The target is a winged helix-turn-helix transcriptional regulator from Sphingomonas sp.

Target sequence: MPLRNREFELLSHLAAHPGRFVSRSRLLADIWGLAFDPGTNVVAVHISNLRAKLDRPFAYSMIEGAKGLGYRLNAV

Starting nanobody (VHH), numbered sequentially along the chain: QVQLQESGGGLVQAGGSLRLSCVASGRTLSNTLDVWFRQAPGKERKFVAAIIGGSTSYAESVKGRFTISRDNAKNTVHLQMNSLKPEDTAVYYCHSFDFRSRRAYWGKGTQVTVSS

In silico complex, binder last:
């Protein structure tokens, strides 16, 4: 499953804290180095790309989003 | 249970090389995201490199100098570190997320020290 570099970084960041929500602003800071939210959809676009690449091969939803909380990798 | 163990750390001069290994024991992990993180004293743990299914990704600060690889037969992930700089000094942790069991595993870390 080929991932682009930012998709890898995003997935790795979520996988480091499985089951814990990571906020959009934390992801912007940690992955993109942005201290200010530019109002773009860059996080959501990368999440969408990850879902397309991960959910089909493993037959379950791996990444959960929750408004106001951010995103998490679903884990046991 | 599954345990990850890093090896290959140590003291090296700037410009030198080290090869880290991370061996998983207890169960063969076949569908994994494998990641190296590093943590310098007093700082947060940071992404270094990742591998899934032969695809790789690197932090910009190590691109071209570090190479991650996985030997599935030995259940081992490697990090080849070339052209080392003092800023690479950190504890290096291997991390593995198994997509089938949905469990994450961490090694205890191995110290890498690069002297100028």
């Amino acid at each position: 499953m080929p991932l682009r570099n930012r998709e890898f970084e995003l997935l790795s960041h979520l996988a480091a804290h499985p089951g814990r929500f990571v906020s959009r602003s934390r992801l912007l800071a940690d992955i993109w180095g942005l201290a200010f939210d530019p109002g773009t959809n860059v996080v959501a676009v990368h999440i969408s790309n990850l879902r397309a690449k991960l959910d089909r091969p493993f037959a379950y939803s791996m990444i959960e989003g929750a408004k106001g909380l951010g995103y998490r990798l679903n884990a046991v | 249970q599954v345990q990850l163990q890093e090896s290959g750390g140590g003291l090296v001069q700037a410009g030198g090389s080290l090869r880290l290994s991370c061996v998983a024991s207890g169960r063969t992990l076949s569908n994994t995201l494998d990641v190296w993180f590093r943590q310098a004293p007093g700082k947060e743990r940071k992404f270094v490199a990742a591998i899934i299914g032969g695809s790789t990704s690197y932090a910009e600060s190590v691109k071209g100098r570090f190479t991650i690889s996985r030997d599935n037969a030995k259940n081992t992930v490697h990090l080849q570190m070339n052209s080392l700089k003092p800023e690479d000094t950190a504890v290096y942790y291997c991390h593995s997320f198994d997509f089938r069991s949905r469990r994450a595993y961490w090694g205890k870390g191995t110290q890498v020290t690069v002297s100028s």

All structures and binding effects described here are computed predictions, and none has been measured.

Is binding to the target diminished in the F99T+R103K variant of the nanobody? Yes, it is predicted to be greatly diminished. In the starting design, binder F99 in CDR3 rests against target F58 and M62 and makes a backbone hydrogen bond to target Y60, while binder R103 only grazes target V76. The candidate has no reliable bound model. Losing the aromatic ring is the likelier cause, since threonine covers much less hydrophobic surface, but the two substitutions are not tested separately.

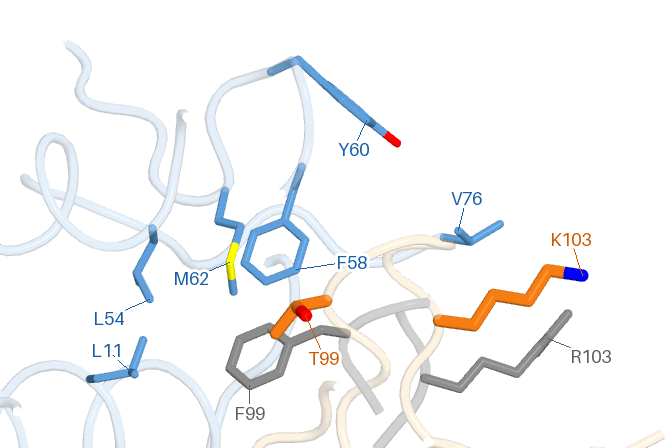
F99T+R103K near target F58, Y60, M62 and V76, with old side chains in gray, new ones in orange and target residues in blue. The close-ups each come from a single predicted structure, whose polar contacts are dashed; the text follows the consensus of the predictions, so the two can differ.

If the parent sequence, still the starting design, acquires L33S+S57L, which direction does binding move? Sharply downward, the prediction says. Binder L33 in CDR1 lies against F8 and L11 on a target helix, and binder S57 in CDR2 hydrogen-bonds to the side chain and backbone of target N5. The candidate cannot be placed with confidence. Either change could be responsible, as one shrinks a hydrophobic side chain and the other removes a hydrogen-bonding hydroxyl.

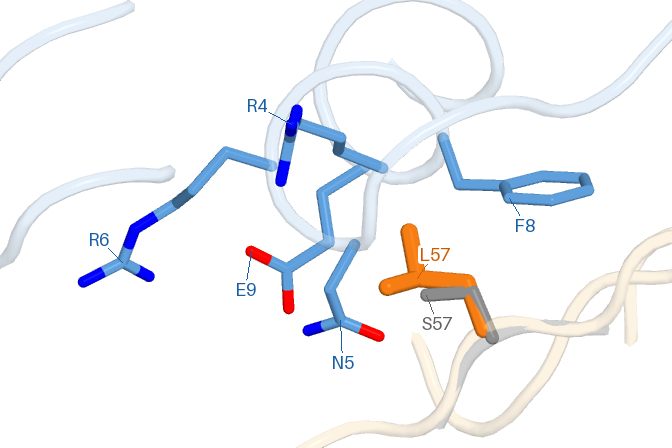
S57L, laid onto the parent's pose, beside target N5, F8 and E9.

Is binding worse or better with N31D+I52L? Better, as modelled. Binder residue 31 touches target F58 both before and after. Binder I52 contacts target M1 and F8, and leucine keeps both while also reaching target L3. Its different branching plausibly fits this hydrophobic patch more closely, though the aspartate may contribute too. Both substitutions enter the parent sequence.

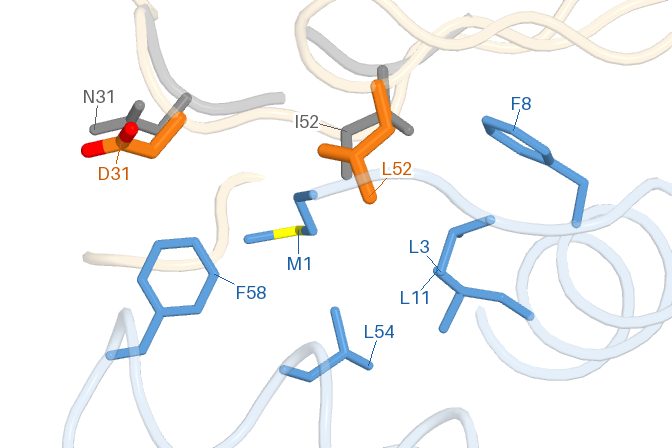
N31D+I52L with target M1, L3, F8 and F58.

What do you predict D31Y+L33H does to target engagement? Probably much weaker engagement. In the parent, binder D31 meets target F58 and binder L33 meets target F8 and L11, but no dependable complex emerges for the candidate. A polar imidazole may suit the hydrophobic helix face poorly, although this pair alone cannot exclude an effect of the bulky tyrosine.

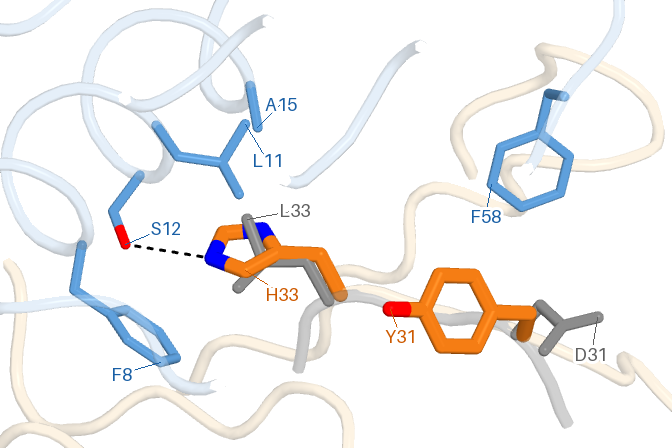
D31Y+L33H with target F8, L11 and F58.

How would you characterise the impact of S55T+A104L on the bound state? The modelled bound state is destabilised. Binder residue 55 still touches target F8, and binder residue 104 still touches target P18, which binder W106 now reaches as well. However, binder S57 loses its packing against target N5 and its hydrogen bond to that residue's backbone, and binder Y58 loses its backbone hydrogen bond to the same asparagine. The larger side chains may nudge CDR2 out of place.

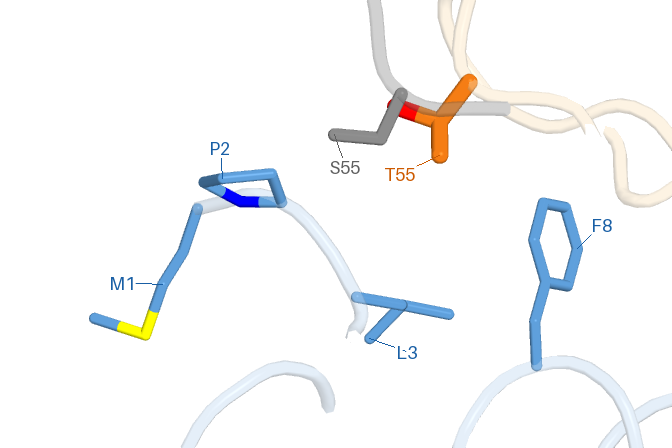
S55T beside target M1, P2, L3 and F8.

Is binding diminished in the F97E+R102D variant? Yes, the computed loss is large. Binder F97 sits against target A15 and L73. Binder R102 lies along target Y60, A75 and V76, and its backbone hydrogen-bonds to that of the valine. The candidate yields no trustworthy pose, perhaps because two carboxylates would have to shed water against a mostly nonpolar surface.

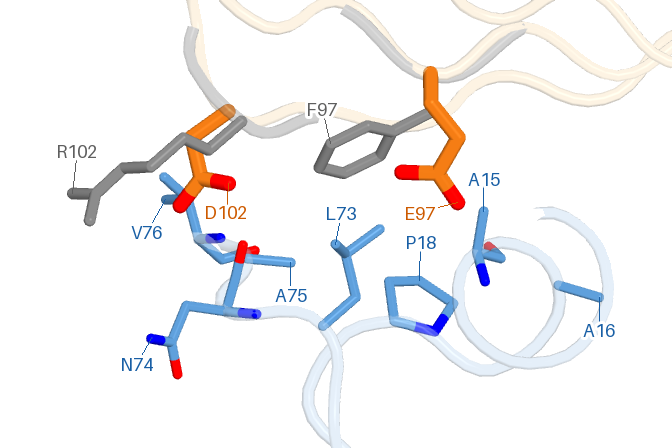
F97E+R102D, laid onto the parent's pose, near target A15, L73, A75 and V76.

Suppose the parent sequence acquires D31Y+Y58F: which way does binding move? Probably nowhere, as the prediction stays about flat. Binder Y31 touches target F58, just as the aspartate does. Binder residue 58 bonds to target N5 through its backbone, so that bond survives removal of the hydroxyl, although binder S57 loses its bond to the backbone of target N5. The apparent tolerance of tyrosine at 31 points to histidine as the problem in D31Y+L33H. The parent sequence is retained.

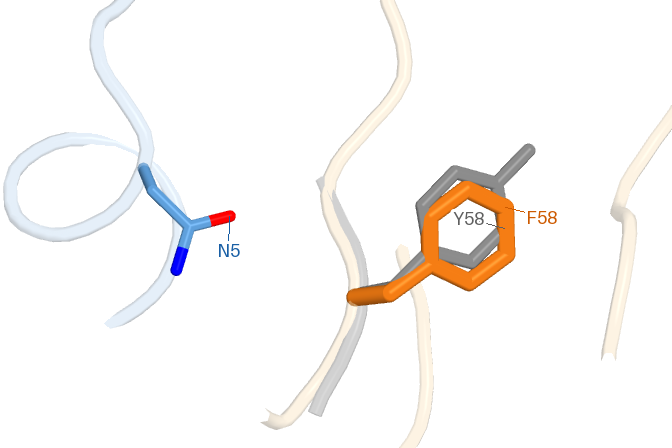
Y58F next to target N5.

Is binding to the target worse or better with S55D+F97W? It is predicted to be better. Binder W97 keeps the phenylalanine's contacts with target A15 and L73 and extends to target P18 and A75. Binder D55 stays on target F8 and adds target P2. The broader indole plausibly fills more of the nonpolar surface under CDR3, but both positions gain contacts, so neither can claim the benefit alone. Both substitutions are carried forward.

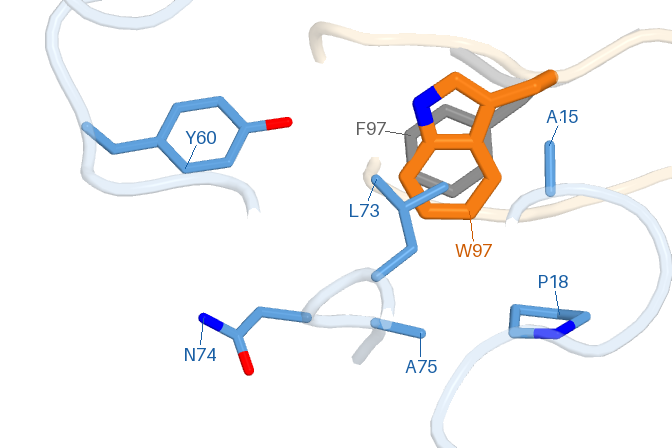
F97W among target A15, P18, L73 and A75.

What consequence do you expect from S57N+R102H for target engagement? Far weaker engagement is predicted. Binder N57 still touches target F8 but lacks the serine's hydrogen bonds to target N5, and binder Y58 also lets go of that asparagine. Binder H102 retains target Y60 and the backbone bond to target V76, without the arginine's packing against target A75 and V76. Elsewhere, binder F37 leaves target S12 and binder F99 loses its bond to target Y60. With losses around both sites, this candidate does not reveal which substitution matters more.

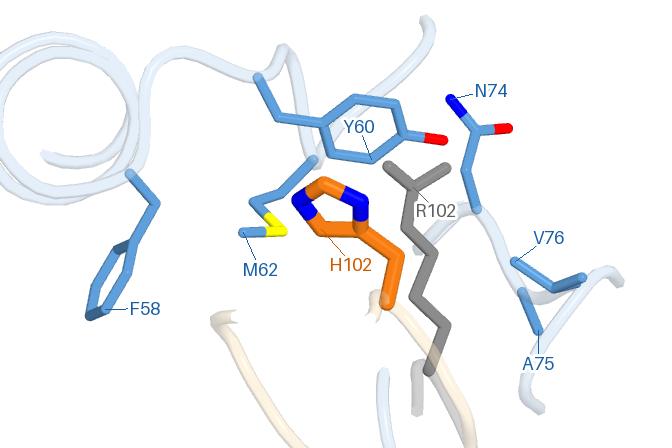
R102H near target Y60, A75 and V76.

How does L52N+A59R affect the bound state? It is strongly destabilised in the prediction. In the current parent, binder L52 nestles against target L3 and F8, whereas binder A59 only brushes target E9. Arginine might in principle pair with that glutamate, but no convincing complex is found. A reasonable inference is that asparagine, though close to leucine in size, is too polar for this patch. The arginine's bulk could also interfere.

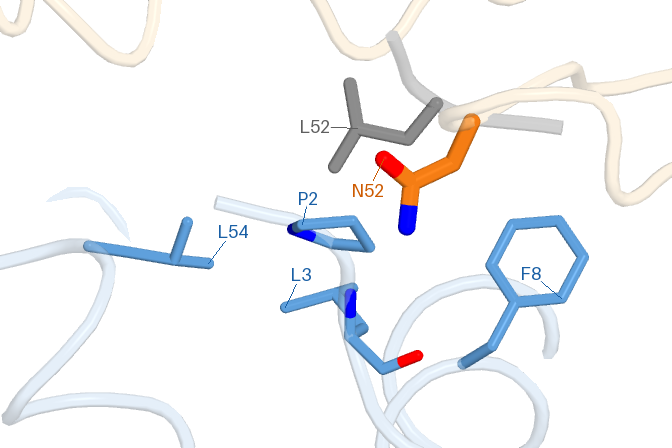
L52N with target L3, F8 and L54.

Is binding diminished in the L52G+A104V variant? Yes, a severe drop is expected. Glycine deletes the binder side chain that meets target L3 and F8 and makes CDR2 more flexible, while valine adds bulk where binder A104 meets target P18. The candidate's placement is too uncertain to read new contacts. The result fits a need for a hydrophobic residue at binder position 52, but it also fits a preference for a small one at 104.

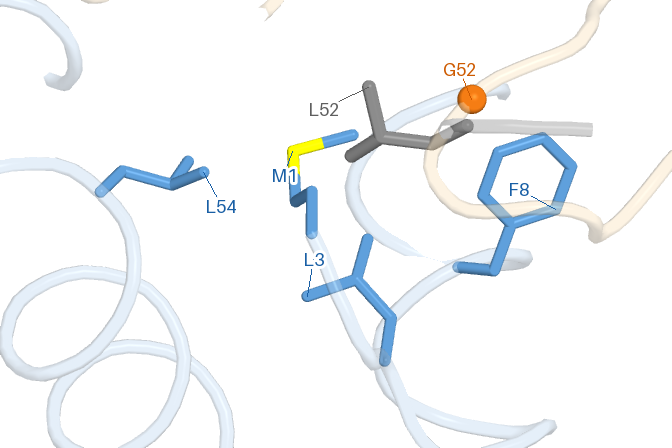
L52G with target M1, L3, F8 and L54.

If the parent sequence takes on D31Y+A104P, in which direction does binding go? Downward, according to the prediction. Binder residue 31 remains against target F58 and binder residue 104 against target P18, so the contacts do not explain the decline. Because D31Y appears harmless alongside Y58F, suspicion falls on proline, which restricts the backbone and removes an amide hydrogen.

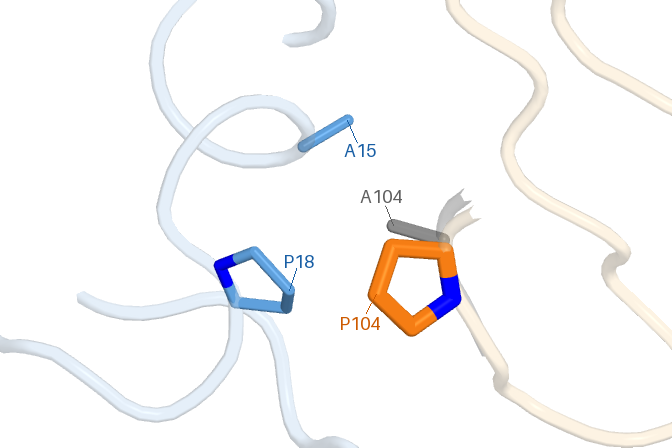
A104P beside target A15 and P18.

Is binding worse or better with L33N+R102K? Much worse, as computed, with no credible bound arrangement. Lysine preserves the positive charge and much of the length of binder R102, which runs along target Y60, A75 and V76. Asparagine is the more drastic change, offering an amide to target F8 and L11 in place of leucine. Like the serine and histidine candidates, this suggests that binder position 33 needs to be nonpolar, although each carries a second substitution.

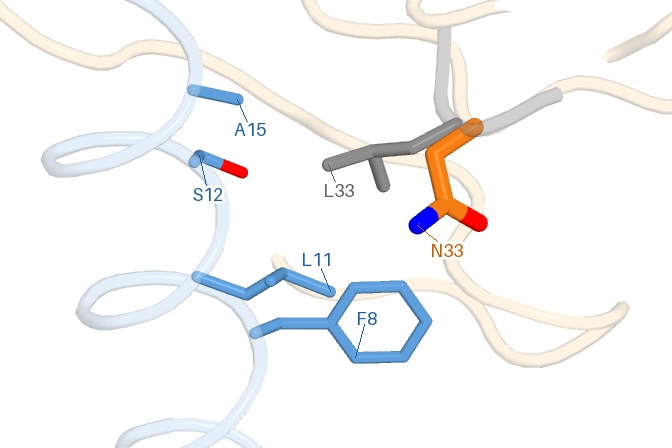
L33N, laid onto the parent's pose, facing target F8, L11, S12 and A15.

What would you predict for target engagement with V35Q+R102I? Probably much weaker engagement. Binder V35 sits against target S12, whereas glutamine only skims target S12, A15 and A16. Binder I102 keeps target Y60 and V76, including the backbone bond, but not target A75. Binder F99 and R103 gain contacts with target L54 and V76 respectively, while binder F37, F47 and D55 lose theirs with target S12, E9 and P2. The longer, polar glutamine may disturb how the nanobody sits on the helix, though isoleucine could share the blame.

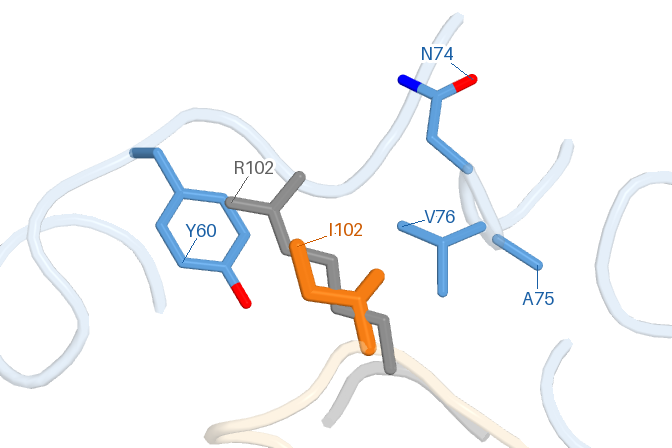
R102I near target Y60, A75 and V76.

How would you describe the effect of L33F+S101R on the bound state? The computed complex is destabilised. Binder F33 keeps target F8 and L11 and adds target S12, while binder residue 101 hardly reaches target V76 in either form. The losses lie elsewhere: binder F37 leaves target A16, binder E44 loses its salt bridge to target R26, and binder S57 loses its bond to the backbone of target N5. The ring may have suitable chemistry but too much bulk, gaining a local contact at the expense of the wider fit.

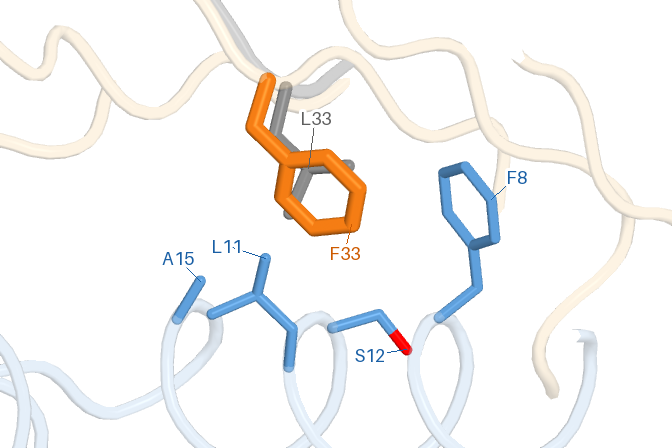
L33F facing target F8, L11, S12 and A15.

Is binding to the target diminished in the D55S+R102H variant? No, it is predicted to be enhanced. Binder residue 55 returns to serine, keeping target F8 and releasing target P2. Binder H102 retains target Y60 and the backbone bond to target V76, and trades packing against target A75 and V76 for contact with target M62 and a hydrogen bond to the backbone of target F58. The pose shifts as well. Binder F37 and H95 reach target P18 and binder F47 reaches target A16, while binder V35 and F37 leave target S12 and the salt bridge from binder E44 disappears.

Histidine's compact, hydrogen-bonding ring may suit this new seating. Since the same substitution fares badly with S57N, its value seems to depend on the accompanying CDR2 residues. Both D55S and R102H join the parent sequence.

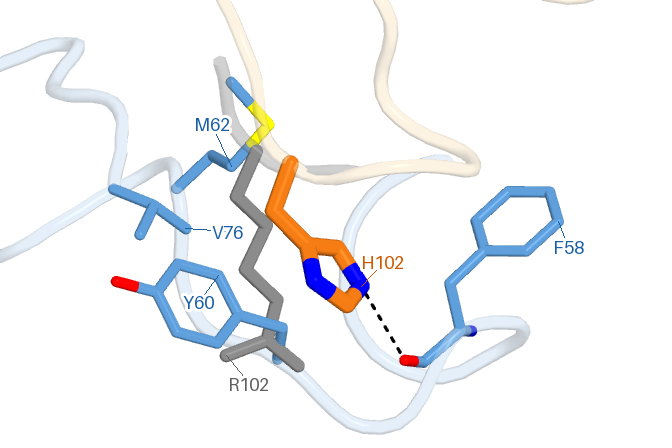
R102H with target F58, Y60, M62 and V76, the old binder laid onto the new pose.

Were the parent sequence to acquire A50K+W97T, where would binding move? Steeply downward, by prediction. In the shifted pose, binder W97 spans target P18, M62, L73, N74 and A75, while binder A50 lies just within reach of target F8 and S12. No reliable complex is obtained for the candidate. Threonine probably leaves much of the tryptophan's site empty, and lysine may crowd a charge against the helix, so either could account for the loss.

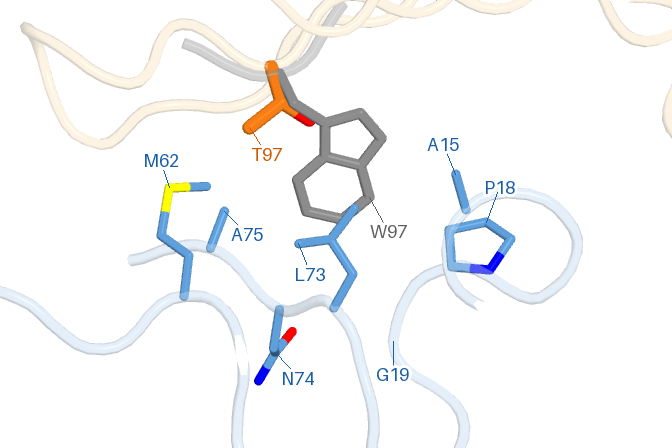
W97T, laid onto the parent's pose, among target P18, M62, L73, N74 and A75.

The best design overall carries N31D+I52L+F97W+R102H. It is predicted to bind far better than the starting nanobody, and its interface is modelled with confidence.

Final sequence: QVQLQESGGGLVQAGGSLRLSCVASGRTLSDTLDVWFRQAPGKERKFVAAILGGSTSYAESVKGRFTISRDNAKNTVHLQMNSLKPEDTAVYYCHSWDFRSHRAYWGKGTQVTVSS

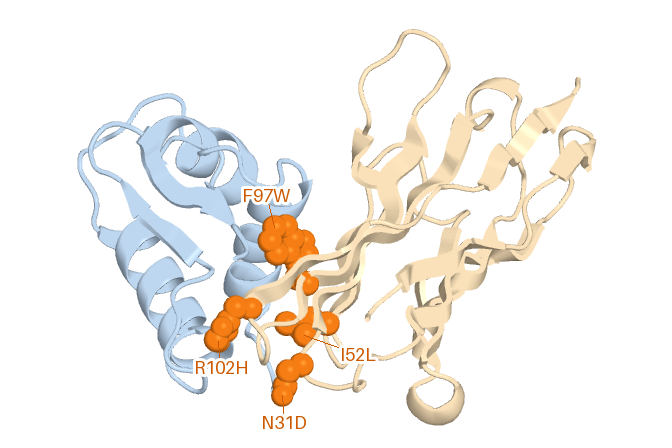
The whole final complex, with the target in pale blue, the binder in pale orange and side chains that differ from the start as orange spheres.

For this target, the predictions favor a binder that covers two largely hydrophobic areas. Around target L3, F8, L11 and L54, they favor medium-sized aliphatic side chains, with leucine at binder positions 33 and 52. Small serines at binder positions 55 and 57 flank target F8, although position 55 also accommodates aspartate. Around target P18, F58, M62 and L73, they favor large aromatics, with tryptophan at binder position 97 and phenylalanine at 99. Alongside the two serines, histidine at binder position 102 adds packing and hydrogen bonds to the target backbone. The binder's framework residues F37 and F47, together with its H95, cover target A16 and P18, and binder R100 leans on target F58.

Binder position 31 appears more permissive. The predictions disfavor candidates with polar or very small residues at binder positions 33 and 52, a lost aromatic ring at 97 or 99, or bulkier replacements for binder L33, S57 and A104. Because every substitution is tested in a pair, these preferences are inferences, and each is best judged by how the whole modelled interface responds.